# Changing a minibinder against limonene-1,2-epoxide hydrolase

The target is limonene-1,2-epoxide hydrolase: MNSPANGTKATVERYLRAIADRDAPTVLELLADDVEFRIAGDHPVSGTWKGRDAVVGGFLLPLGELFDPDAGYTIEVRSMIADGEQVAVECLSRSVTKDKVPYENAIVSVYTVADGRITRMHEYFDTAYFTKTLAAR

The starting binder is: SKGLRRFLRYMKILKVLINEKNPRHFEFIARIYAKKLSDDEILMVHDSFKARGLKEKLEIFKDVLRDEPEFKDVYKEYVRRMQ

Co-folded model of the target and the binder:
Amino acid sequence: MNSPANGTKATVERYLRAIADRDAPTVLELLADDVEFRIAGDHPVSGTWKGRDAVVGGFLLPLGELFDPDAGYTIEVRSMIADGEQVAVECLSRSVTKDKVPYENAIVSVYTVADGRITRMHEYFDTAYFTKTLAAR
Amino acid sequence: SKGLRRFLRYMKILKVLINEKNPRHFEFIARIYAKKLSDDEILMVHDSFKARGLKEKLEIFKDVLRDEPEFKDVYKEYVRRMQ
Repeated sequence: MNSPANGTKATVERYLRAIADRDAPTVLELLADDVEFRIAGDHPVSGTWKGRDAVVGGFLLPLGELFDPDAGYTIEVRSMIADGEQVAVECLSRSVTKDKVPYENAIVSVYTVADGRITRMHEYFDTAYFTKTLAAR
Repeated sequence: SKGLRRFLRYMKILKVLINEKNPRHFEFIARIYAKKLSDDEILMVHDSFKARGLKEKLEIFKDVLRDEPEFKDVYKEYVRRMQ
């Protein structure tokens, strides 16, 4: 028995691995053209990033410039709960900033998947920590 | 060639900067991408914003350049061209 939840989980797992591995071709493959990425809170990157080009070129690539490329970037998935075309992921993202400050942020994200592509991502994390560590200065 | 690859990278950055409609997101992107551009490329960004009438982006990008000492010289020319 194949359920949509298994395919949805697999798509998101591939996406998170591609993000951690800086695998841009796979990220581009897994995002719908009209994807919507919403970040909760009130900080420089909060709100909605609309479209694959905005998510990748506007958010992911510039955010990646804040980290030490030699330190790597890891995403530790703590739980993954799927229902239909949606999956909620609790994870810890870890790296080191270019200023050599260890970075760890706890994240909950809700993904919507259609036809093997992510169409919507809603993300929640410690915004005070994010602002203090990455967005200040 | 290196020249072609650098030009294509510049064009991708410019496209992102021109298309970003949220001024807070634009400022975030600009603060990161300005550091990846040469002084000449920064002035090309200025000229592109001016030609398109993108006044708010011209002003935000000016503030980004003002805030960082590495942009001291290009900031002066950027402001001169805004006049």

All structures and effects on binding described here come from computer prediction, not from measurement.

## Contacts along the target's D42–S46 loop and P62 helix

The first step is V16I/R24H/K36I, and the reference, the best design so far, is the starting binder. Its V16 rests on target G57, and its K36 forms a salt bridge with target E65. Its R24 pairs with target D42, lies against H43 and P44, and hydrogen-bonds to S46 and the H43 backbone.

The predicted verdict is greatly reduced binding. The variant has no reliable placement on the target. Losing both salt bridges could be responsible, but the changes cannot be judged separately here.

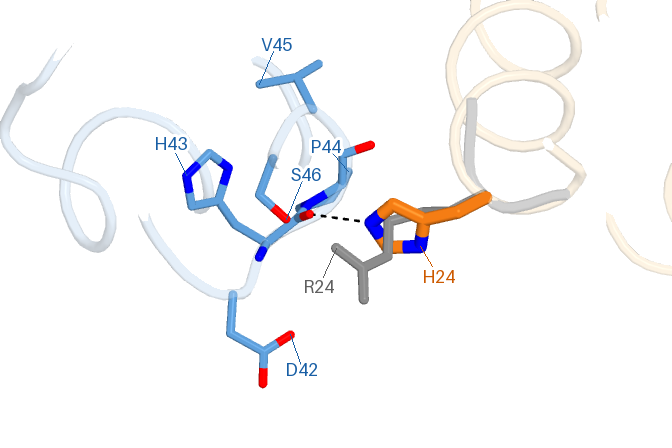
R24H is shown near target D42 through S46, with the old side chain gray, the new one orange and target residues blue. Throughout, dashed lines are the polar contacts of just the one model drawn; the text goes by what most predictions agree on, which may be fewer bonds.

Step 2 makes R24H alone, replacing the arginine that reaches along the target's D42–S46 loop. For this variant, predicted affinity falls relative to the reference. H24 only grazes target P44, probably because histidine is shorter and usually uncharged. The drop is smaller than in step 1, so the other changes there seem to add to the cost.

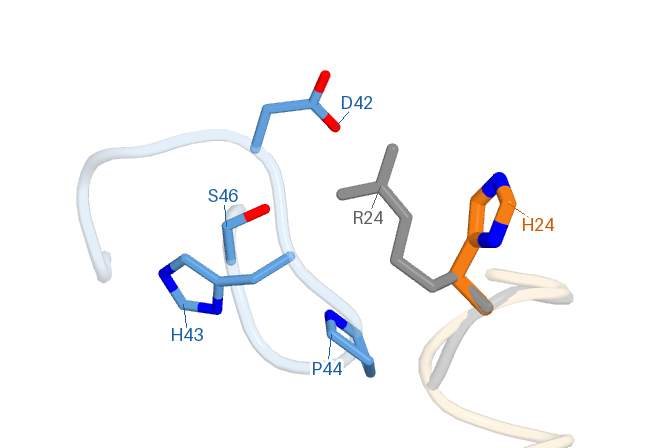
R24H is shown with target D42, H43, P44 and S46.

Step 3 is V16I/F28Y/I32E. Binder V16 touches target G57, F28 lies against target V45, P62 and L63, and I32 against target P62, E65 and L66. The modelled association is much weaker than the reference's, and no dependable pose emerges. A hydroxyl and a carboxylate both enter a largely nonpolar patch, the carboxylate beside the target's acidic E65, and either could be costly.

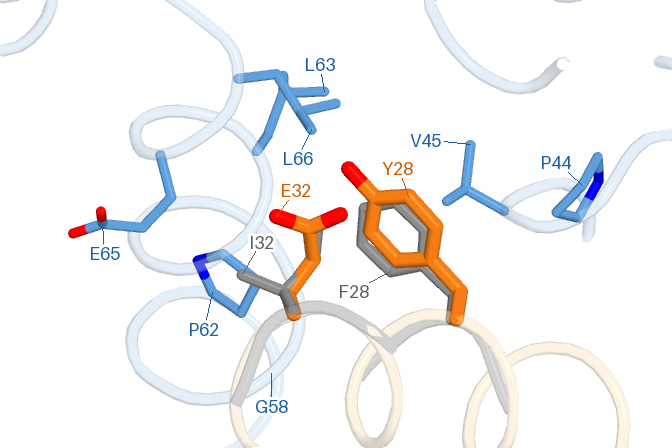
F28Y and I32E are overlaid on the earlier design's pose, near target V45, P62, L63, E65 and L66.

Step 4, F28K, puts lysine in place of the ring that meets target V45, P62 and L63. The prediction flags it as probably far looser than the reference, with no convincing bound arrangement. Lysine lacks the ring's broad face, and its charge would have to shed water among nonpolar neighbours.

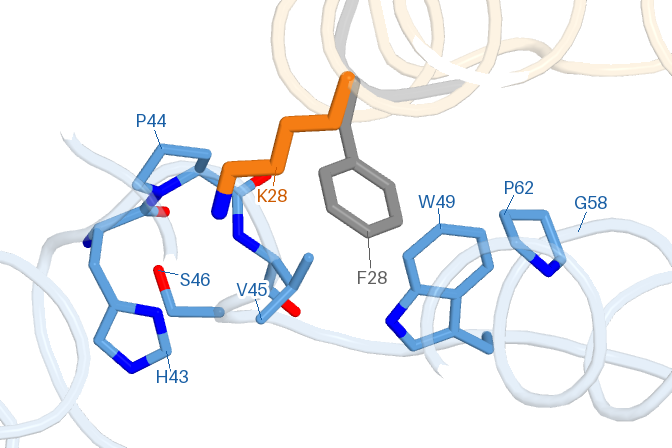
F28K is overlaid on the earlier design's pose, near target P44, V45, W49 and P62.

## Contacts around target D53, G57 and W49

Step 5, K15Y, changes a lysine in the binder's first helix that forms a salt bridge with target D53. The computed verdict is sharply reduced binding. Y15 touches D53 and hydrogen-bonds to it, while binder F28 trades target P62 for L66. A neutral hydrogen bond seems a poor substitute for the charge pair, though the altered packing may also matter.

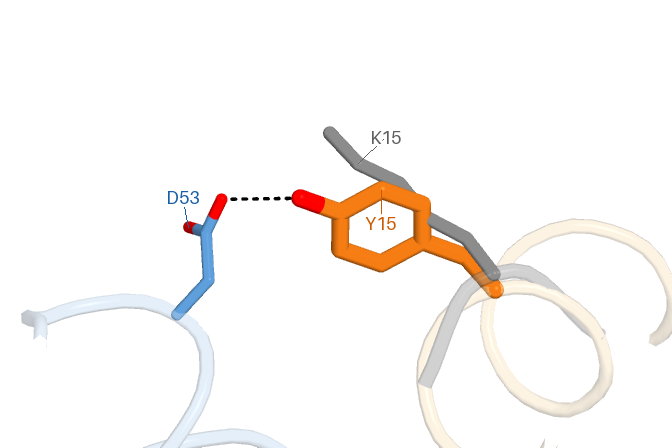
K15Y is shown with target D53.

Step 6 is Y33W, in the binder's second helix. The tyrosine lies against target P62 and hydrogen-bonds to the backbone of target G57. Predicted affinity rises, and this variant becomes the reference.

W33 gives up the hydrogen bond but spreads across target L61, P62 and E65. The larger ring probably gains by covering more of this helix. That apparently outweighs both the lost bond and a new proximity between the positive charges of binder K36 and target K98.

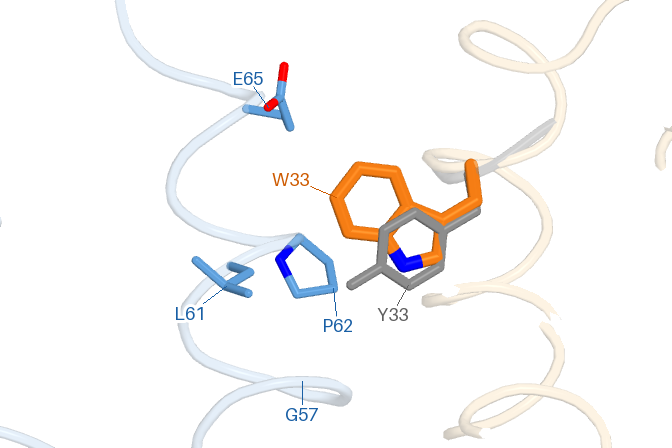
Y33W is shown with target G57, L61, P62 and E65.

Step 7, E20D, shortens a binder loop residue that only brushes target W49. The variant is predicted to hold the target more weakly than the reference does. D20 still brushes W49, and binder F28 loses contact with target L63. The local contacts do not explain the drop, so the effect may be indirect.

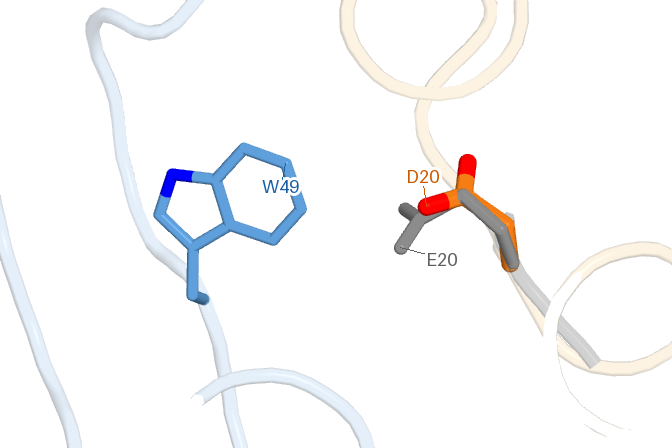
E20D is shown with target W49.

## The nonpolar patch and the surfaces around it

Step 8, F28I, puts an aliphatic side chain where the ring meets target V45, P62 and L63. It is flagged as likely to be much looser than the reference, and the model cannot place it with confidence. Being nonpolar is evidently not enough: isoleucine is smaller and branches next to the backbone, so it probably cannot fill the same space.

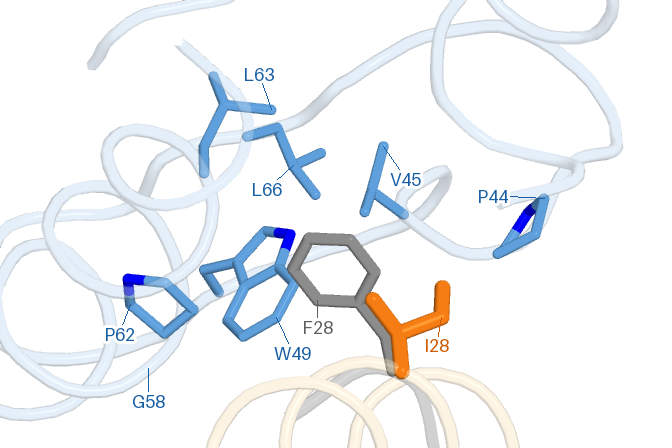
F28I is overlaid on the earlier design's pose, near target V45, W49, P62 and L63.

Step 9 is R24Y/F28A/K36M. Binder R24 bonds to the target's D42–S46 loop, F28 occupies the patch at target V45, P62 and L63, and K36 pairs with target E65. The predicted verdict is greatly reduced binding, without a trustworthy pose. Given the earlier results at position 28, cutting the ring back to a methyl group could suffice, but the two lost charges may contribute.

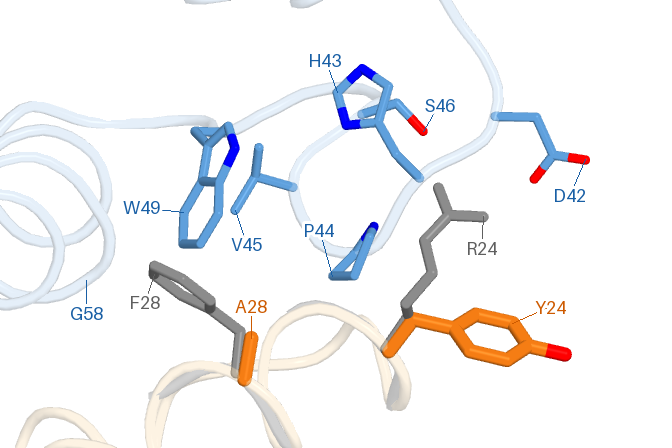
F28A and R24Y are overlaid on the earlier design's pose, near target D42 through S46, W49 and G58.

Step 10, E68D, shortens a binder loop residue with no lasting target contact. Predicted affinity stays about level, and the reference is kept. D68 makes no lasting contact either, so keeping the charge on a shorter side chain probably changes little that the target encounters.

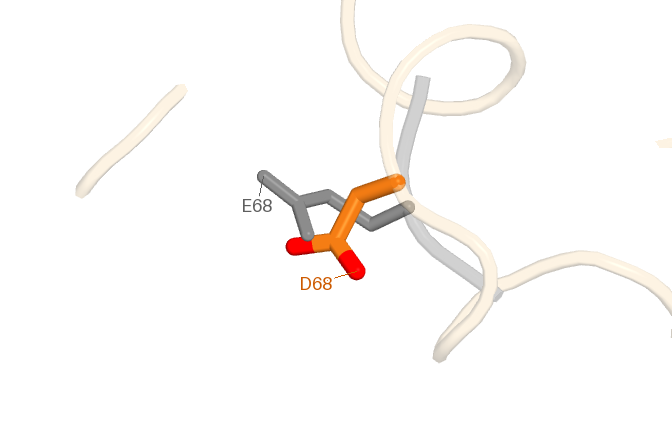
E68D is shown, with no target residue near enough to draw.

Step 11 is H25R/I29W/I32D. Binder H25 hydrogen-bonds to the backbone of target V45 and S46 and lies against V45, G47 and W49. Binder I29 touches target W49 and G58, and I32 touches target P62, E65 and L66.

The computed association is far weaker than the reference's, and its geometry is uncertain. Arginine may not reproduce the histidine's bonds, tryptophan may crowd G58, and aspartate may repel E65. This step cannot distinguish those explanations.

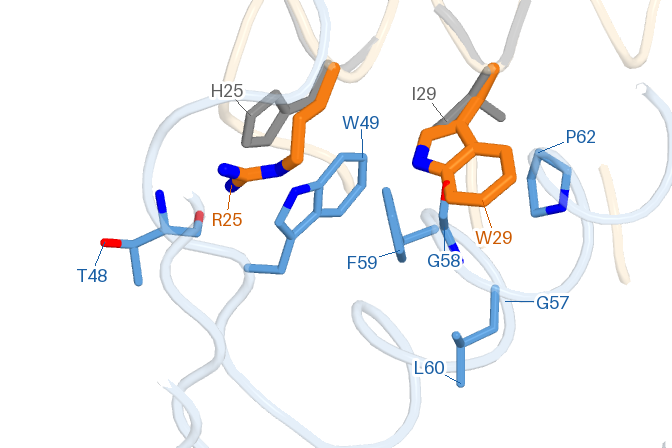
H25R and I29W are overlaid on the earlier design's pose, near target T48, W49, G58 and F59.

Step 12, K35R, changes a residue on the binder's second helix that has no persistent target contact. The prediction flags it as probably indistinguishable from the reference, which stays. R35 also finds no steady partner, consistent with an exposed position where either positive side chain will do.

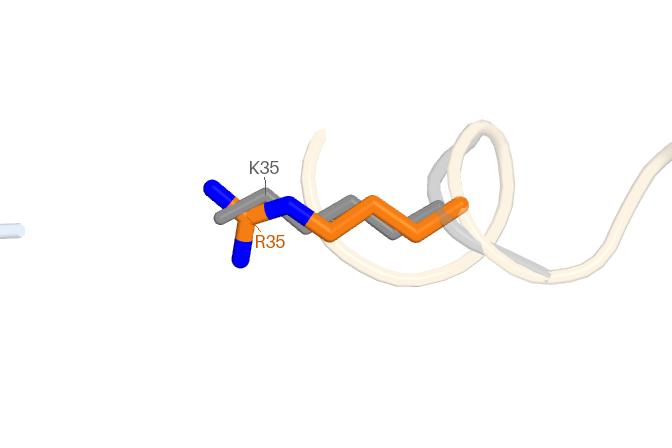
K35R is shown, with no target residue close enough to include.

## Contacts from target S46 to G58

Step 13 is E20L/R24K/H25F. Binder E20 grazes target W49, R24 bonds to target D42, H43 and S46, and H25 bonds to the target's V45 and S46 backbone. The modelled verdict is strongly reduced binding.

The binder shifts position. L20 now meets target G58 and P62, and F25 meets target V45, W49, F59 and P62 but cannot make the histidine's hydrogen bonds. K24 keeps the bonds to H43 and S46 but misses D42. Elsewhere, binder K15 loses target D53, binder V16 moves from target G57 to P62, and binder F28 exchanges target L63 for P44 and L66. The new nonpolar contacts apparently fail to repay the lost polar ones that positioned the binder.

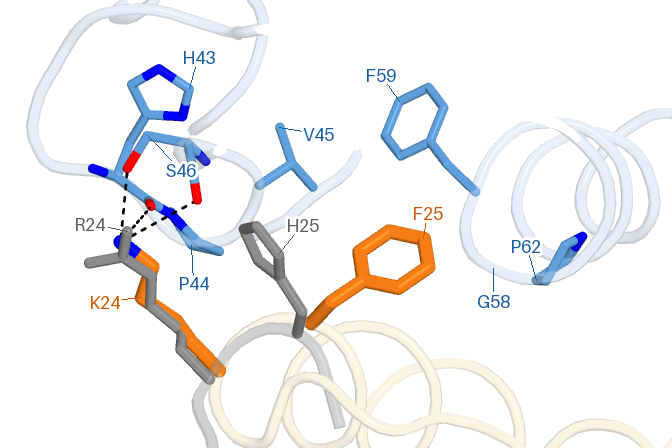
H25F and R24K are shown near target H43 through S46, G58, F59 and P62.

Step 14 is K2F/R6M/I29S. Binder K2 and R6 have no sustained target contacts, while I29 lies against target W49 and G58. Predicted affinity rises, and all three changes join Y33W in the new reference.

F2 and M6 still make no sustained contact. S29 stays against target G58 and hydrogen-bonds to its backbone. Binder F28 now reaches target W49 and F59, while binder W33 gains a hydrogen bond to the target's G57 backbone and loses contact with E65. The smaller serine may let the neighbouring rings settle in, but I29S is never tested alone, so the gain belongs to the set.

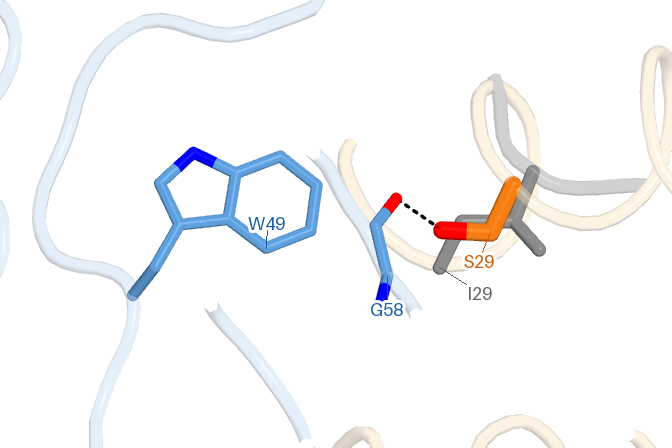
I29S is shown with target W49 and G58.

## Contacts from the nonpolar patch to target E65

Step 15, F28L, replaces a ring that now touches target V45, W49, F59 and L63. The variant's predicted hold is much weaker than the reference's, and no credible pose is found. Leucine suits helices well, so this result, alongside F28I, suggests that the patch needs phenylalanine's size and flat shape.

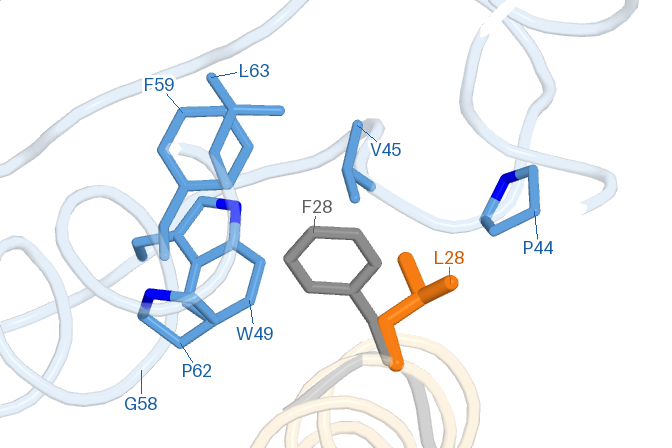
F28L is overlaid on the earlier design's pose, near target V45, W49, F59 and L63.

Step 16 is V16I/E20R/K36F. Binder V16 rests on target G57, E20 skims target W49 and A54, and K36 pairs with target E65 while sitting near target K98. The prediction flags this variant as probably about as tight as the reference, so the changes are not kept.

I16 still rests on G57, R20 settles against A54, and F36 touches E65 without a salt bridge. Binder R24 gains packing on target H43 but loses a hydrogen bond to S46, and binder F28 trades target W49 for P62. The E65 salt bridge seems dispensable in this combination, perhaps because removing the repulsion from K98 offsets its loss.

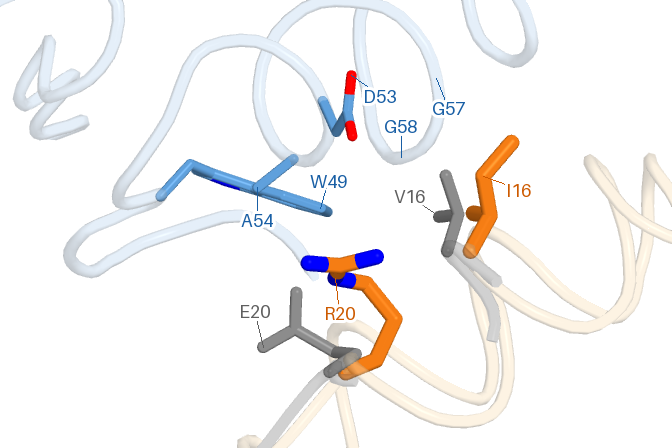
V16I and E20R are shown with target W49, D53, A54, G57 and G58.

Step 17 is R24G/I32L/K36E. In the current reference, binder R24 no longer pairs with target D42, but it hydrogen-bonds to the backbone of H43, P44 and S46. Binder I32 touches target P62, E65 and L66, and K36 pairs with E65.

The predicted verdict is greatly reduced binding. G24 makes only glancing contact with P44, L32 keeps P62 and L66 but leaves E65, and E36 sets a negative charge beside E65. The lost loop bonds and the repulsion are both plausible causes.

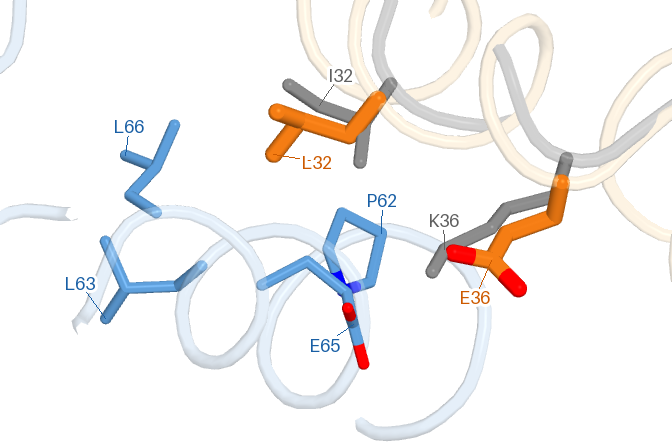
I32L and K36E are shown with target P62, L63, E65 and L66.

Step 18, I32P, replaces the isoleucine lying against target P62, E65 and L66. Predicted affinity falls steeply, and the complex has no well-defined pose. Proline cannot donate a backbone hydrogen bond, so it probably distorts the binder's second helix as well as removing the packing.

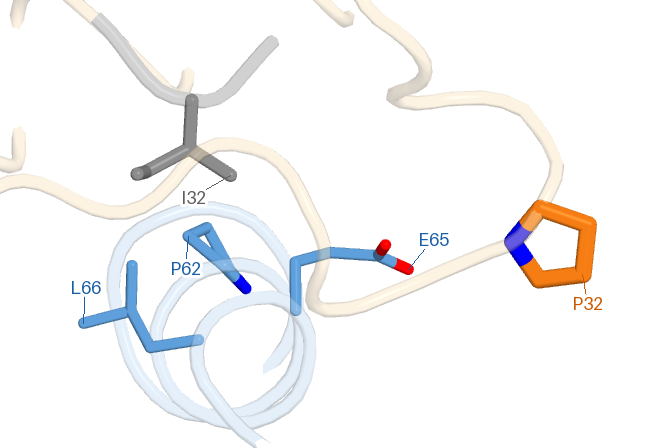
I32P is overlaid on the earlier design's pose, with target P62, E65 and L66.

## The whole interface

The best design is the reference from step 14, carrying K2F/R6M/I29S/Y33W. It is predicted to bind far better than the starting binder, with a confidently modelled interface.

Its sequence is: SFGLRMFLRYMKILKVLINEKNPRHFEFSARIWAKKLSDDEILMVHDSFKARGLKEKLEIFKDVLRDEPEFKDVYKEYVRRMQ

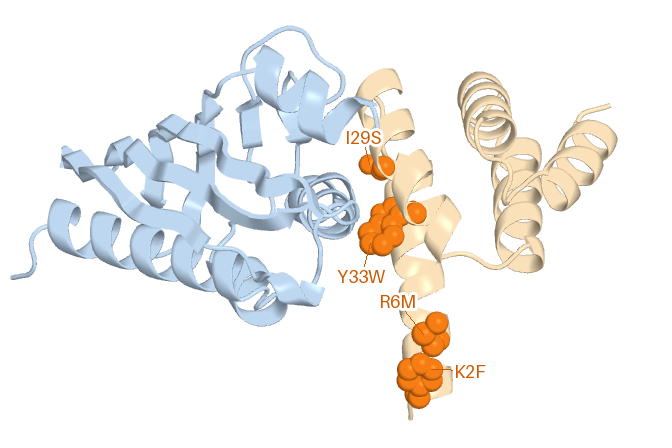
The whole final complex is shown with the target pale blue, the binder pale orange and the changed side chains as orange spheres.

The predictions favor a binder whose second helix carries most of the interface. At its centre they favor F28 against target V45, W49, F59 and L63, since lysine, isoleucine and leucine each do far worse. Beside it, they favor the large W33 ring across target L61 and P62, and nonpolar I32 against target P62 and L66. Small, polar S29 fits against target G58, though its benefit is seen only together with K2F and R6M.

Around this core, the predictions favor polar side chains with specific partners: binder K15 for target D53, the long R24 for the target's H43–S46 loop, and, on evidence from combined changes only, H25 for that loop's backbone. Binder positions 16 and 36 look more flexible, and positions 35 and 68 accept conservative swaps.

The predictions argue against shrinking or charging binder position 28, against histidine at 24, tyrosine at 15 and aspartate at 20, and against proline at 32. More tentatively, they disfavor acidic side chains at 32 or 36, where the binder faces target E65.